# Antibody substitutions at the surface of ribonuclease VapC

The starting design was an antibody Fv set against helices and adjoining loops of ribonuclease VapC from Actinomycetes. All structures and binding effects were predicted by computation, with no experimental measurement. Residues are numbered sequentially along each chain.

Target: MRLHDVNVLIYAHRPESQGHEAYRQLIADDISSEQSYAVSDVVINGFLRIATDRRIYRTPTPLSLALAFAEQMRHQPTAVTVAPGPRHWSIVTRLCHEIGATGRDFPDVFLAALAIEHGCEFVTADKGFKRFRGLKVAEV

Starting design: VH: QVQLQQSGAELARPGASVKLSCKASGYTFTELSIQWLKQRPGQGLEWIGAINPEDGTTKFTQKFKDKATLTADKSSTTAYMQLSSLASEDSAVYYCARRDKRGGHLGYWGQGTTLTVSS VL: QAVVTQESALTTSPGETVTLTCRSSTGIGMNLHVINWVQEKPDHLFTGLIGGTSNRFPGVPARFSGSLIGDKAALIITGAQTEDEAIYFCALIQAYSAVFGGGTKLTVL

The predicted pose of the binder on its target:
């Protein structure tokens, strides 16, 4: 079961992104598959924040279109909502000690721990996720 | 070469049942689901349901869940659809099609089986 | 429930480029719709052309391509041939089902 990072959703969403068509196809295939995929509200929230941010984009995504993309990701028959469970915090703590986590690392640690807890393969454009022991990082 | 060979035309009376077959060849039968579709004259295509031949798991559109029963026989690499309580609206051409893994769900089709329900 | 709309009929000539379109009531474009295109030739002969919105199935001639254009999916036939005269269905793919358009009858004169 795959869990997709915020950057993958952004690249699948914004046509000007490097590799856009490949990321769009990957997401489209995963959400139309008979196999389950994971959805995290933290990732969806991150997508909405970035896509609509005028400090990031000269022409941000209109809110209605950003919400439509998020709905399409969240409301498929094979979507499985994942959230921090009983083991999430202990995995966060372990990863923090192993990498010497500081400031900007914590959002990544949170997502890595989420994927590890739920046995997800993590799909990301950020090769930095390979530093997390026990995380399966998908080849894109 | 992937091939789906469907059974021949069927003539049935209202209230009867019929069992249609779809023989698959040219690939590993248990790896991919078989789906079924209905085409009536002057109407579009309708998706009926699908079966995973590996474990027999089935999914149906709500309209067909009480009309159709799907089975698969691994040894003969054949999928079956049984239609029950036949009525005139069940007269159609029925297709099987293979579902692929990477967003290509409608690549490979059987030749269709014509079902006529008449009194 | 989504409604998928296609042109009912189009006419082209051999060697011309023709574009068939597909629109969903729920919108296509910046959304993650998955489109398949299917060709129906006489005697109920169905062949898949395009899966995953833009990918040709094995053995499909290179003159067939798929894309998204605005709020529509498109099947593009670059250099149409007389053998391309057929009915073309657009399908909106879902995990366990598909929603079909009414089909476009392409005439090649």
């Amino acid at each position: 079961m795959r869990l997709h990072d915020v950057n993958v959703l952004i690249y699948a969403h914004r046509p000007e992104s490097q590799g856009h068509e490949a990321y769009r196809q990957l997401i489209a295939d995963d959400i139309s598959s008979e196999q389950s995929y994971a959805v995290s509200d933290v990732v969806i929230n991150g997508f909405l924040r970035i896509a609509t941010d005028r400090r990031i984009y000269r022409t941000p995504t209109p809110l209605s279109l950003a919400l439509a993309f998020a709905e399409q990701m969240r409301h498929q028959p094979t979507a499985v909502t994942v959230a921090p469970g009983p083991r999430h915090w202990s995995i966060v703590t372990r990863l923090c000690h192993e990498i010497g986590a500081t400031g900007r690392d914590f959002p990544d640690v949170f997502l890595a721990a989420l994927a590890i807890e739920h046995g997800c393969e993590f799909v990301t454009a950020d090769k930095g996720f390979k530093r997390f022991r026990g995380l399966k990082v998908a080849e894109v | 070469q992937v091939q789906l060979q469907q059974s021949g035309a069927e003539l049935a009376r209202p209230g009867a049942s019929v069992k249609l077959s779809c023989k698959a060849s040219g690939y590993t039968f248990t790896e991919l689901s078989i789906q079924w579709l209905k085409q009536r004259p002057g109407q579009g295509l309708e998706w009926i349901g699908a079966i995973n031949p590996e474990d027999g798991t089935t999914k149906f559109t709500q309209k067909f869940k009480d009309k159709a029963t799907l089975t698969a026989d691994k040894s003969s690499t054949t999928a079956y659809m049984q239609l029950s309580s036949l009525a005139s609206e069940d007269s159609a051409v029925y297709y099987c099609a293979r579902r692929d893994k990477r967003g290509g769900h409608l690549g490979y089709w059987g030749q269709g089986t014509t079902l006529t329900v008449s009194s | 429930q989504a409604v998928v709309t296609q042109e009912s009929a189009l006419t082209t000539s051999p060697g011309e480029t023709v574009t068939l379109t597909c629109r969903s009531s729920t919108g296509i474009g910046m959304n993650l719709h998955v489109i398949n295109w299917v060709q129906e030739k006489p005697d109920h002969l169905f062949t898949g052309l395009i899966g995953g919105t833009s990918n040709r199935f094995p053995g499909v001639p290179a003159r067939f391509s798929g894309s998204l254009i605005g709020d529509k999916a498109a099947l593009i036939i670059t250099g149409a041939q007389t053998e391309d005269e057929a009915i073309y269905f657009c399908a909106l793919i879902q995990a366990y089902s598909a929603v079909f358009g009414g089909g476009t009858k392409l005439t090649v004169l």

Light-chain Leu32 lay against target Ile27, Ile31, Phe69 and Gln72, and light-chain Val34 against Ala28. Light-chain Ala95 and Tyr96 covered the target loop at Pro77 and Thr78. Heavy-chain Ser33 hydrogen-bonded to target Glu34, heavy-chain Arg99 formed a salt bridge with the same glutamate, and heavy-chain His105 bonded to the target Ser32 backbone.

## 1. Light-chain position 32

Changing light-chain leucine 32 to proline was predicted to be strongly deleterious. This CDR-L1 leucine had covered a largely hydrophobic target patch and made a backbone hydrogen bond to Gln72. No reliable binding mode emerged with proline, whose shorter reach and constrained backbone probably suited the patch poorly.

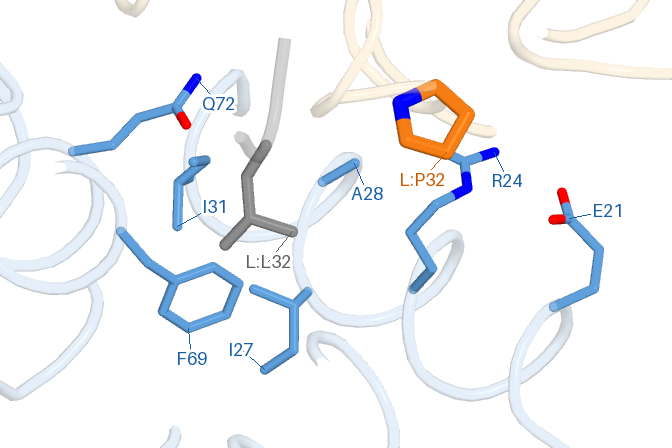
Light-chain leucine 32 to proline is overlaid on the earlier pose near target Ile27, Ile31, Phe69 and Gln72, with the old side chain gray, the new one orange and target residues blue. Only one of the repeated predictions is pictured each time, with dashes for its possible hydrogen bonds; a bond that most other predictions lack is treated as absent in the text.

## 2. Light-chain position 96

Substituting light-chain tyrosine 96 to phenylalanine, in CDR-L3, was predicted to be beneficial, and the variant became the working design. Both rings rested on target Glu34, Pro77 and Thr78, suggesting that the hydroxyl was unnecessary. Heavy-chain Arg99 gained a hydrogen bond to the target Ser32 backbone and packing against Glu34, although heavy-chain Arg102 approached the like-charged target Arg2.

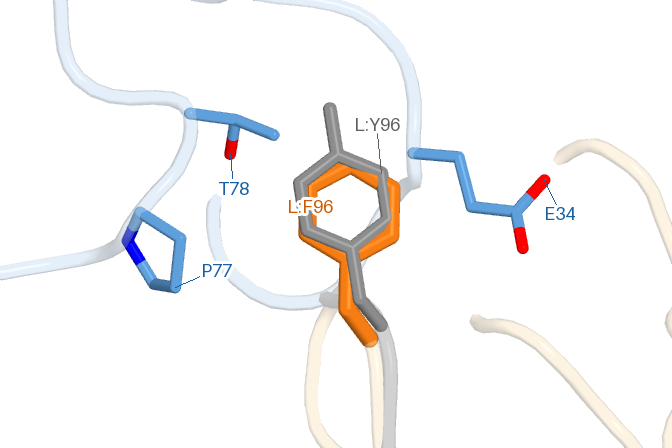
Light-chain tyrosine 96 to phenylalanine is shown with target Glu34, Pro77 and Thr78.

## 3. Heavy-chain position 99 and light-chain position 29

Heavy-chain arginine 99 to glutamate, combined with light-chain glycine 29 to proline, was predicted to be highly deleterious. The complex could not be modelled with confidence. Arg99, in CDR-H3, had engaged target Ser32 and Glu34, whereas Gly29 had no stable contact. Repulsion from Glu34 was plausible, but the proline could also have distorted CDR-L1.

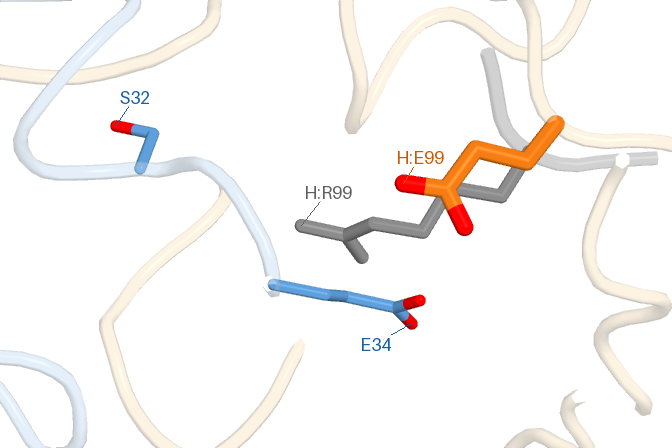
Heavy-chain arginine 99 to glutamate is overlaid on the earlier pose beside target Ser32 and Glu34.

## 4. Light-chain positions 53 and 96

A strongly deleterious effect was predicted for light-chain threonine 53 to isoleucine with light-chain phenylalanine 96 to asparagine. The variant had no dependable pose. Isoleucine lacked the hydroxyl available for the CDR-L2 hydrogen bond to target Arg24, and asparagine removed the ring covering Pro77 and Thr78. Either change could have been responsible.

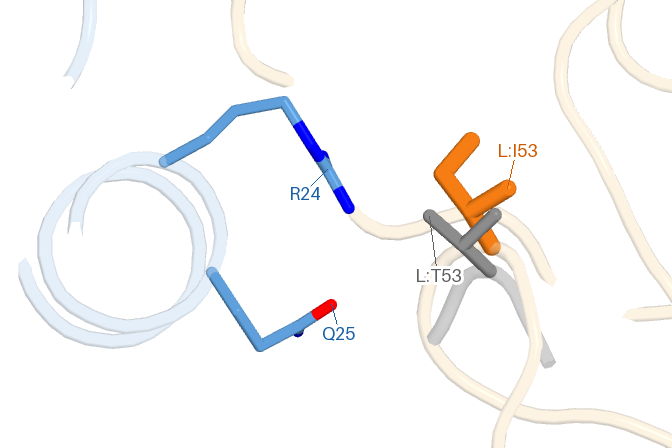
Light-chain threonine 53 to isoleucine is overlaid on the earlier pose near target Arg24 and Gln25.

## 5. Heavy-chain position 99

On its own, heavy-chain arginine 99 to asparagine was predicted to be severely deleterious. Arginine's contacts with target Ser32 and Glu34 gave way to an uncertain pose. Since asparagine is uncharged, repulsion was not needed for failure here, and arginine's length and positive charge probably mattered in themselves.

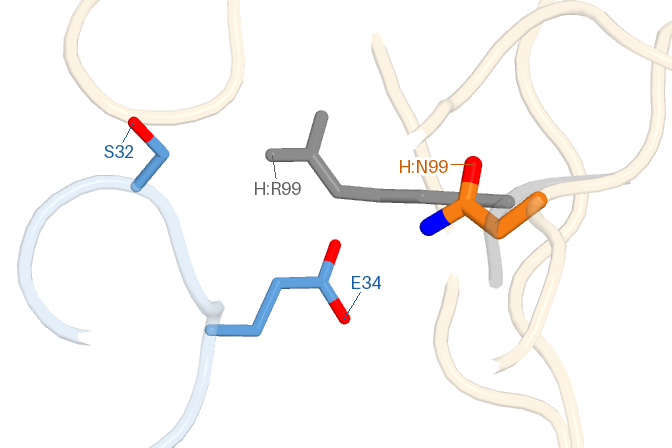
Heavy-chain arginine 99 to asparagine is overlaid on the earlier pose beside target Ser32 and Glu34.

## 6. Heavy-chain position 105

The substitution of heavy-chain histidine 105 to arginine was predicted to be beneficial and was carried forward. In the working design, this CDR-H3 histidine had only grazed target Asp29. The longer, positively charged arginine formed a salt bridge with that helix residue, which likely explained the gain.

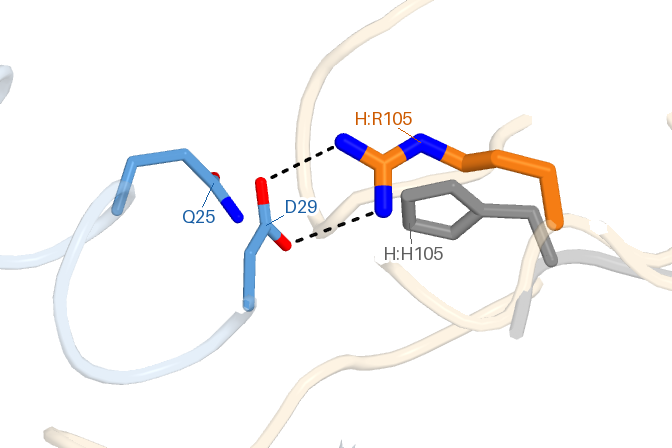
Heavy-chain histidine 105 to arginine is shown with target Gln25 and Asp29.

## 7. Heavy-chain position 100

For heavy-chain aspartate 100 to proline, the prediction was strongly deleterious. Asp100 had no persistent target contact, yet the variant could not be placed reliably. Proline may have bent CDR-H3 and displaced the neighboring Arg99.

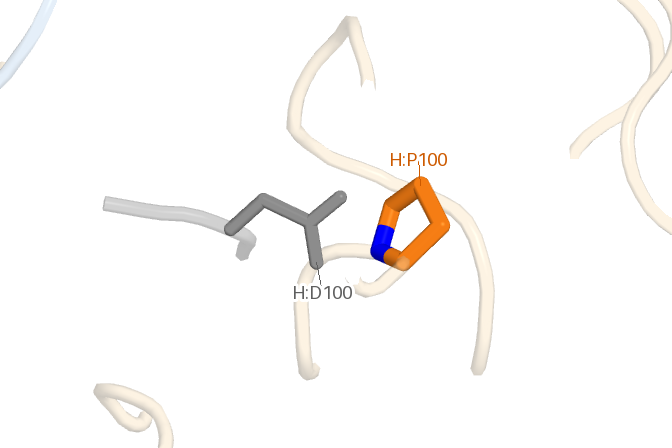
Heavy-chain aspartate 100 to proline is overlaid on the earlier pose, with no target residue close enough to draw.

## 8. Heavy-chain position 103

Changing heavy-chain glycine 103 to lysine was predicted to be highly deleterious. Glycine had brushed target Asp29 and Ser33, while lysine found no lasting partner. The binder shifted, losing the hydrogen bonds from heavy-chain Ser33 and Gln35 to target Glu34 and the Arg105 salt bridge. In this loop sequence, the larger side chain apparently disturbed CDR-H3.

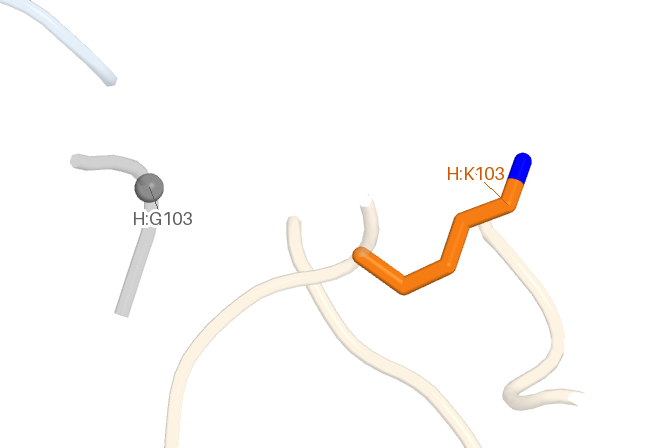
Heavy-chain glycine 103 to lysine is shown with the old binder overlaid on the new pose and no target residue close enough to draw.

## 9. Heavy-chain position 104 and light-chain position 96

Together, heavy-chain glycine 104 to proline and light-chain phenylalanine 96 to leucine were predicted to be strongly deleterious. No convincing pose was obtained. Gly104 had made no regular target contact, while Phe96 had covered target Glu34, Pro77 and Thr78. A stiffer loop and a lost ring could not be separated as causes.

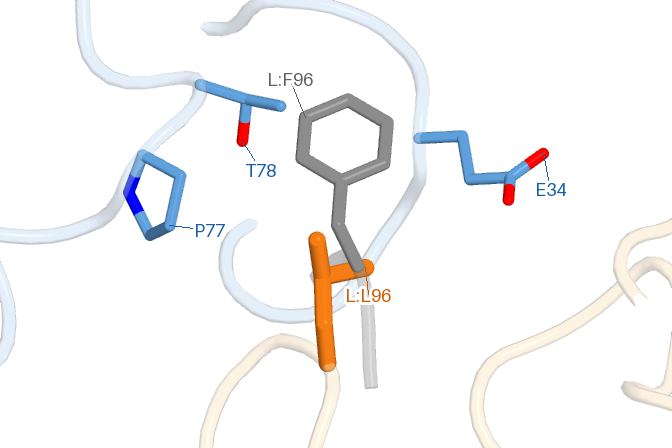
Light-chain phenylalanine 96 to leucine is shown with target Glu34, Pro77 and Thr78.

## 10. Heavy-chain positions 103 and 104

Pairing heavy-chain glycine 103 to lysine with heavy-chain glycine 104 to proline was predicted to be beneficial, and both entered the working design. Lys103 only skimmed target Asp29, but Pro104 packed against it. Heavy-chain Lys101 gained a backbone-to-backbone hydrogen bond with target Gln35. Heavy-chain Arg102 gained packing on that residue and a backbone hydrogen bond to target Ser33.

Because lysine alone had been predicted to be deleterious, its effect depended on its neighbor. The pair may have favored a CDR-H3 shape that matched the target loop.

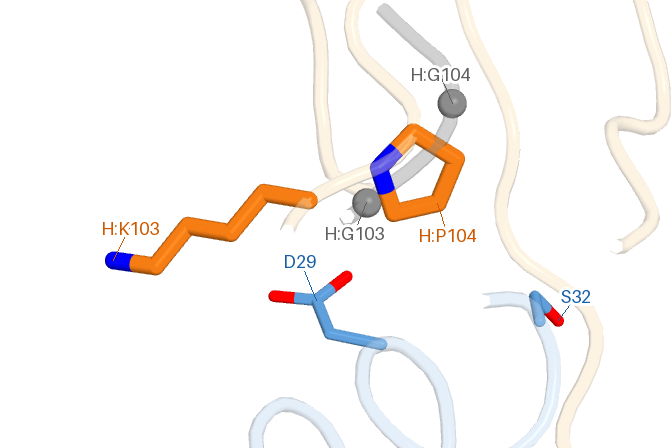
Heavy-chain glycine 103 to lysine and glycine 104 to proline are shown with target Asp29 and Ser32.

## 11. Light-chain position 33

Light-chain histidine 33 to tryptophan was predicted to be neutral and was not retained. Both CDR-L1 side chains made only glancing contact with target Arg24, Ala28 and Gln72, so the larger ring apparently added little. Heavy-chain Lys103 gained packing on target Asp29, while heavy-chain Lys101 lost its backbone bond to target Gln35.

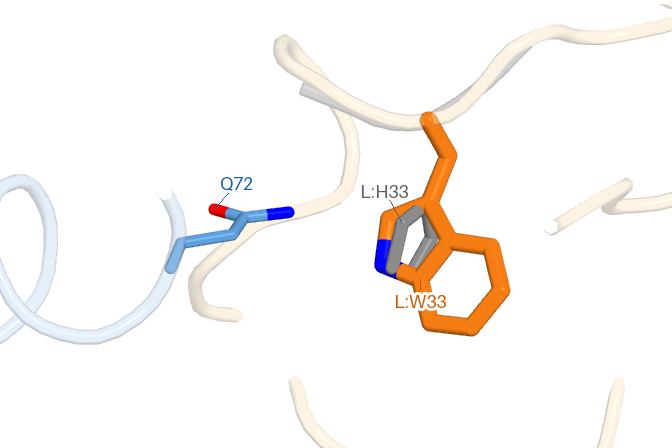
Light-chain histidine 33 to tryptophan is shown with target Gln72.

## 12. Heavy-chain position 102 and light-chain position 55

The combination of heavy-chain arginine 102 to glutamate and light-chain asparagine 55 to glycine was predicted to be deleterious. Glutamate removed the like-charge pairing with target Arg2 but forfeited hydrogen bonds to target Ser33 and Gln35. Glycine lost a marginal contact with target Gln25. The heavy-chain Lys101 bond to target Gln35 and the Arg105 salt bridge also disappeared. Added negative charge may have suited this acidic region poorly, although neither substitution was isolated.

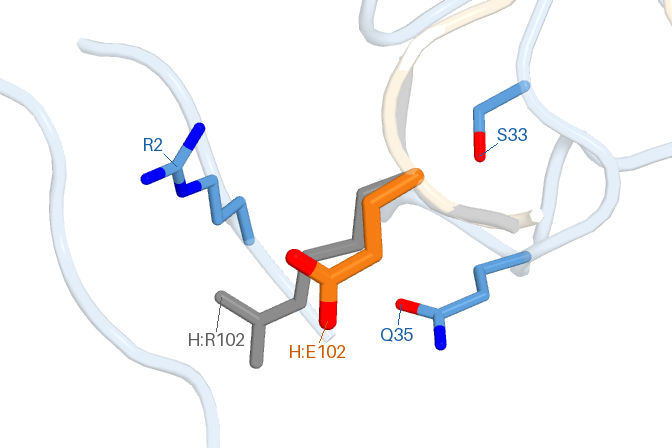
Heavy-chain arginine 102 to glutamate is shown with target Arg2, Ser33 and Gln35.

## 13. Heavy-chain position 101 and light-chain position 31

A neutral effect was predicted for heavy-chain lysine 101 to arginine with light-chain asparagine 31 to serine, and neither was kept. Arg101 preserved backbone bonds to target Ser33 and Glu34 but lost the one to Gln35, and its packing moved to Glu34. Light-chain Ser31 gained a backbone hydrogen bond to target Arg24, where asparagine had lacked stable contact. Gains and losses may have balanced.

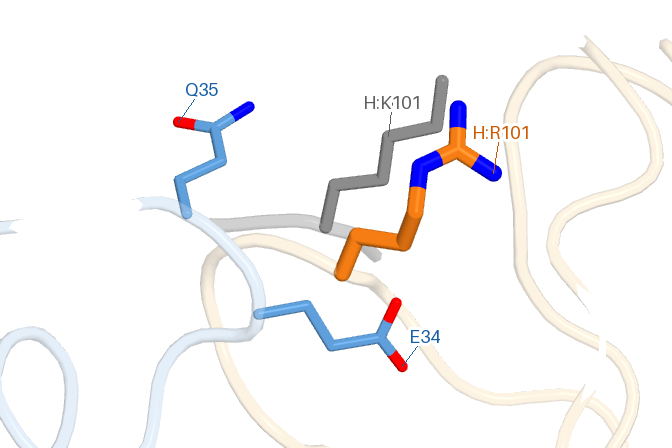
Heavy-chain lysine 101 to arginine is shown with target Glu34 and Gln35.

## 14. Light-chain position 29

Changing light-chain glycine 29 to valine was predicted to be neutral, leaving the working design unchanged. Neither residue engaged the target consistently, suggesting that this CDR-L1 position had room for a side chain but offered it no partner.

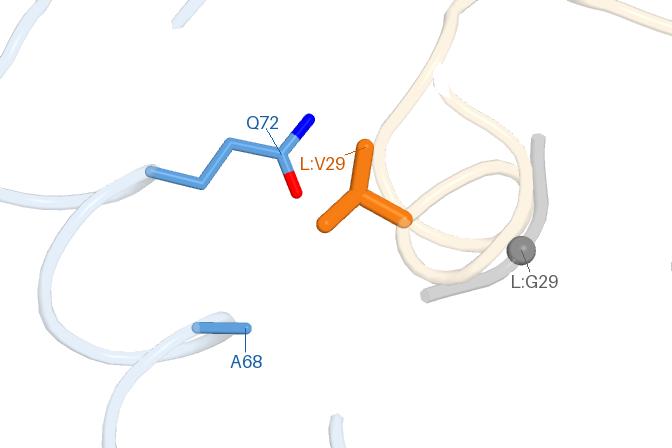
Light-chain glycine 29 to valine is shown near target Ala68 and Gln72, with the old binder overlaid on the new pose.

## 15. Light-chain position 96

Tested alone, light-chain phenylalanine 96 to leucine was predicted to be neutral and was not adopted. Leucine kept the packing on target Pro77 but not on Glu34 or Thr78. Light-chain Val34 gained packing on target Ser32, while light-chain Ala95 lost its backbone bond there. An aromatic ring thus appeared dispensable in this background. The result differed from variant 9 only through heavy-chain Lys103, again suggesting that Pro104 depended on its neighbor.

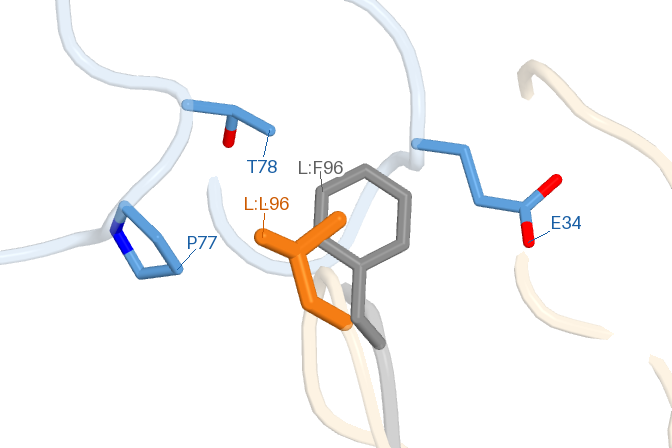
Light-chain phenylalanine 96 to leucine is shown beside target Glu34, Pro77 and Thr78.

## 16. Heavy-chain position 102

For heavy-chain arginine 102 to glutamine, the predicted effect was neutral, so arginine remained. Glutamine kept the backbone bond to target Ser33, but both this position and heavy-chain Lys101 lost bonds to target Gln35. Relief of the repulsion from target Arg2 may have offset those losses.

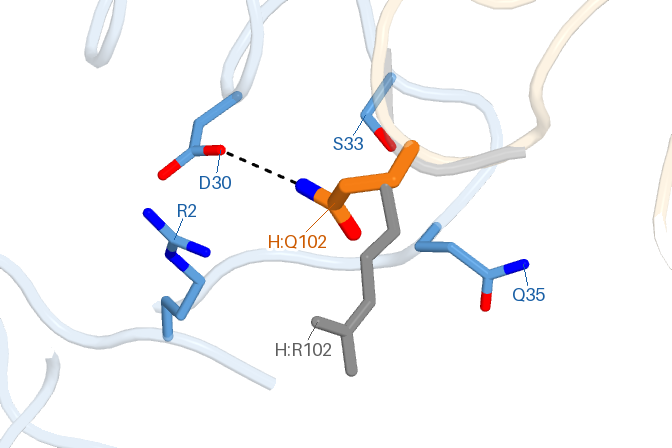
Heavy-chain arginine 102 to glutamine is shown with target Arg2, Asp30, Ser33 and Gln35.

## Final design and target preferences

Variant 10 was the best design overall, with a confidently modelled interface and a large predicted improvement over the start. It carried light-chain Phe96 and heavy-chain Lys103, Pro104 and Arg105.

Final design: VH: QVQLQQSGAELARPGASVKLSCKASGYTFTELSIQWLKQRPGQGLEWIGAINPEDGTTKFTQKFKDKATLTADKSSTTAYMQLSSLASEDSAVYYCARRDKRKPRLGYWGQGTTLTVSS VL: QAVVTQESALTTSPGETVTLTCRSSTGIGMNLHVINWVQEKPDHLFTGLIGGTSNRFPGVPARFSGSLIGDKAALIITGAQTEDEAIYFCALIQAFSAVFGGGTKLTVL

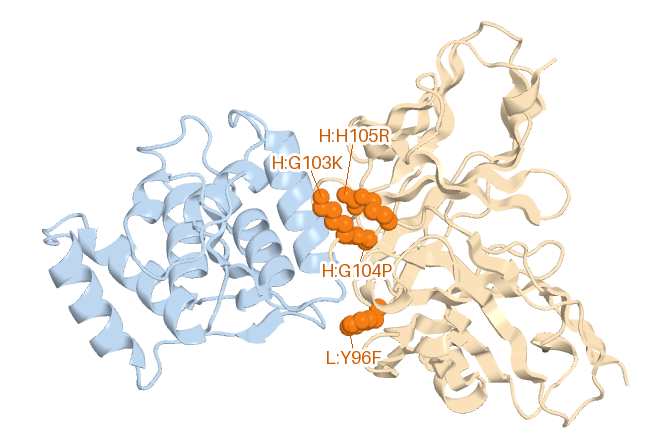
The final complex is shown with the target pale blue, the binder pale orange and the substituted side chains as orange spheres.

The predictions favored hydrophobic light-chain contacts: Leu32 on the target patch around Ile27, Ile31 and Phe69, and phenylalanine or leucine at position 96 against target Pro77. On the heavy chain, they favored long, positive side chains facing target acids, with Arg99 at Glu34 and Arg105 at Asp29. Heavy-chain Lys103 and Pro104 were favored as a pair, accompanied by backbone bonds from positions 101 and 102 to the target loop spanning Ser33 to Gln35.

The predictions argued against replacing heavy-chain Arg99, placing proline at light-chain 32 or heavy-chain 100, and introducing heavy-chain Lys103 without Pro104. Extra bulk at light-chain 29 or 33 brought no predicted advantage.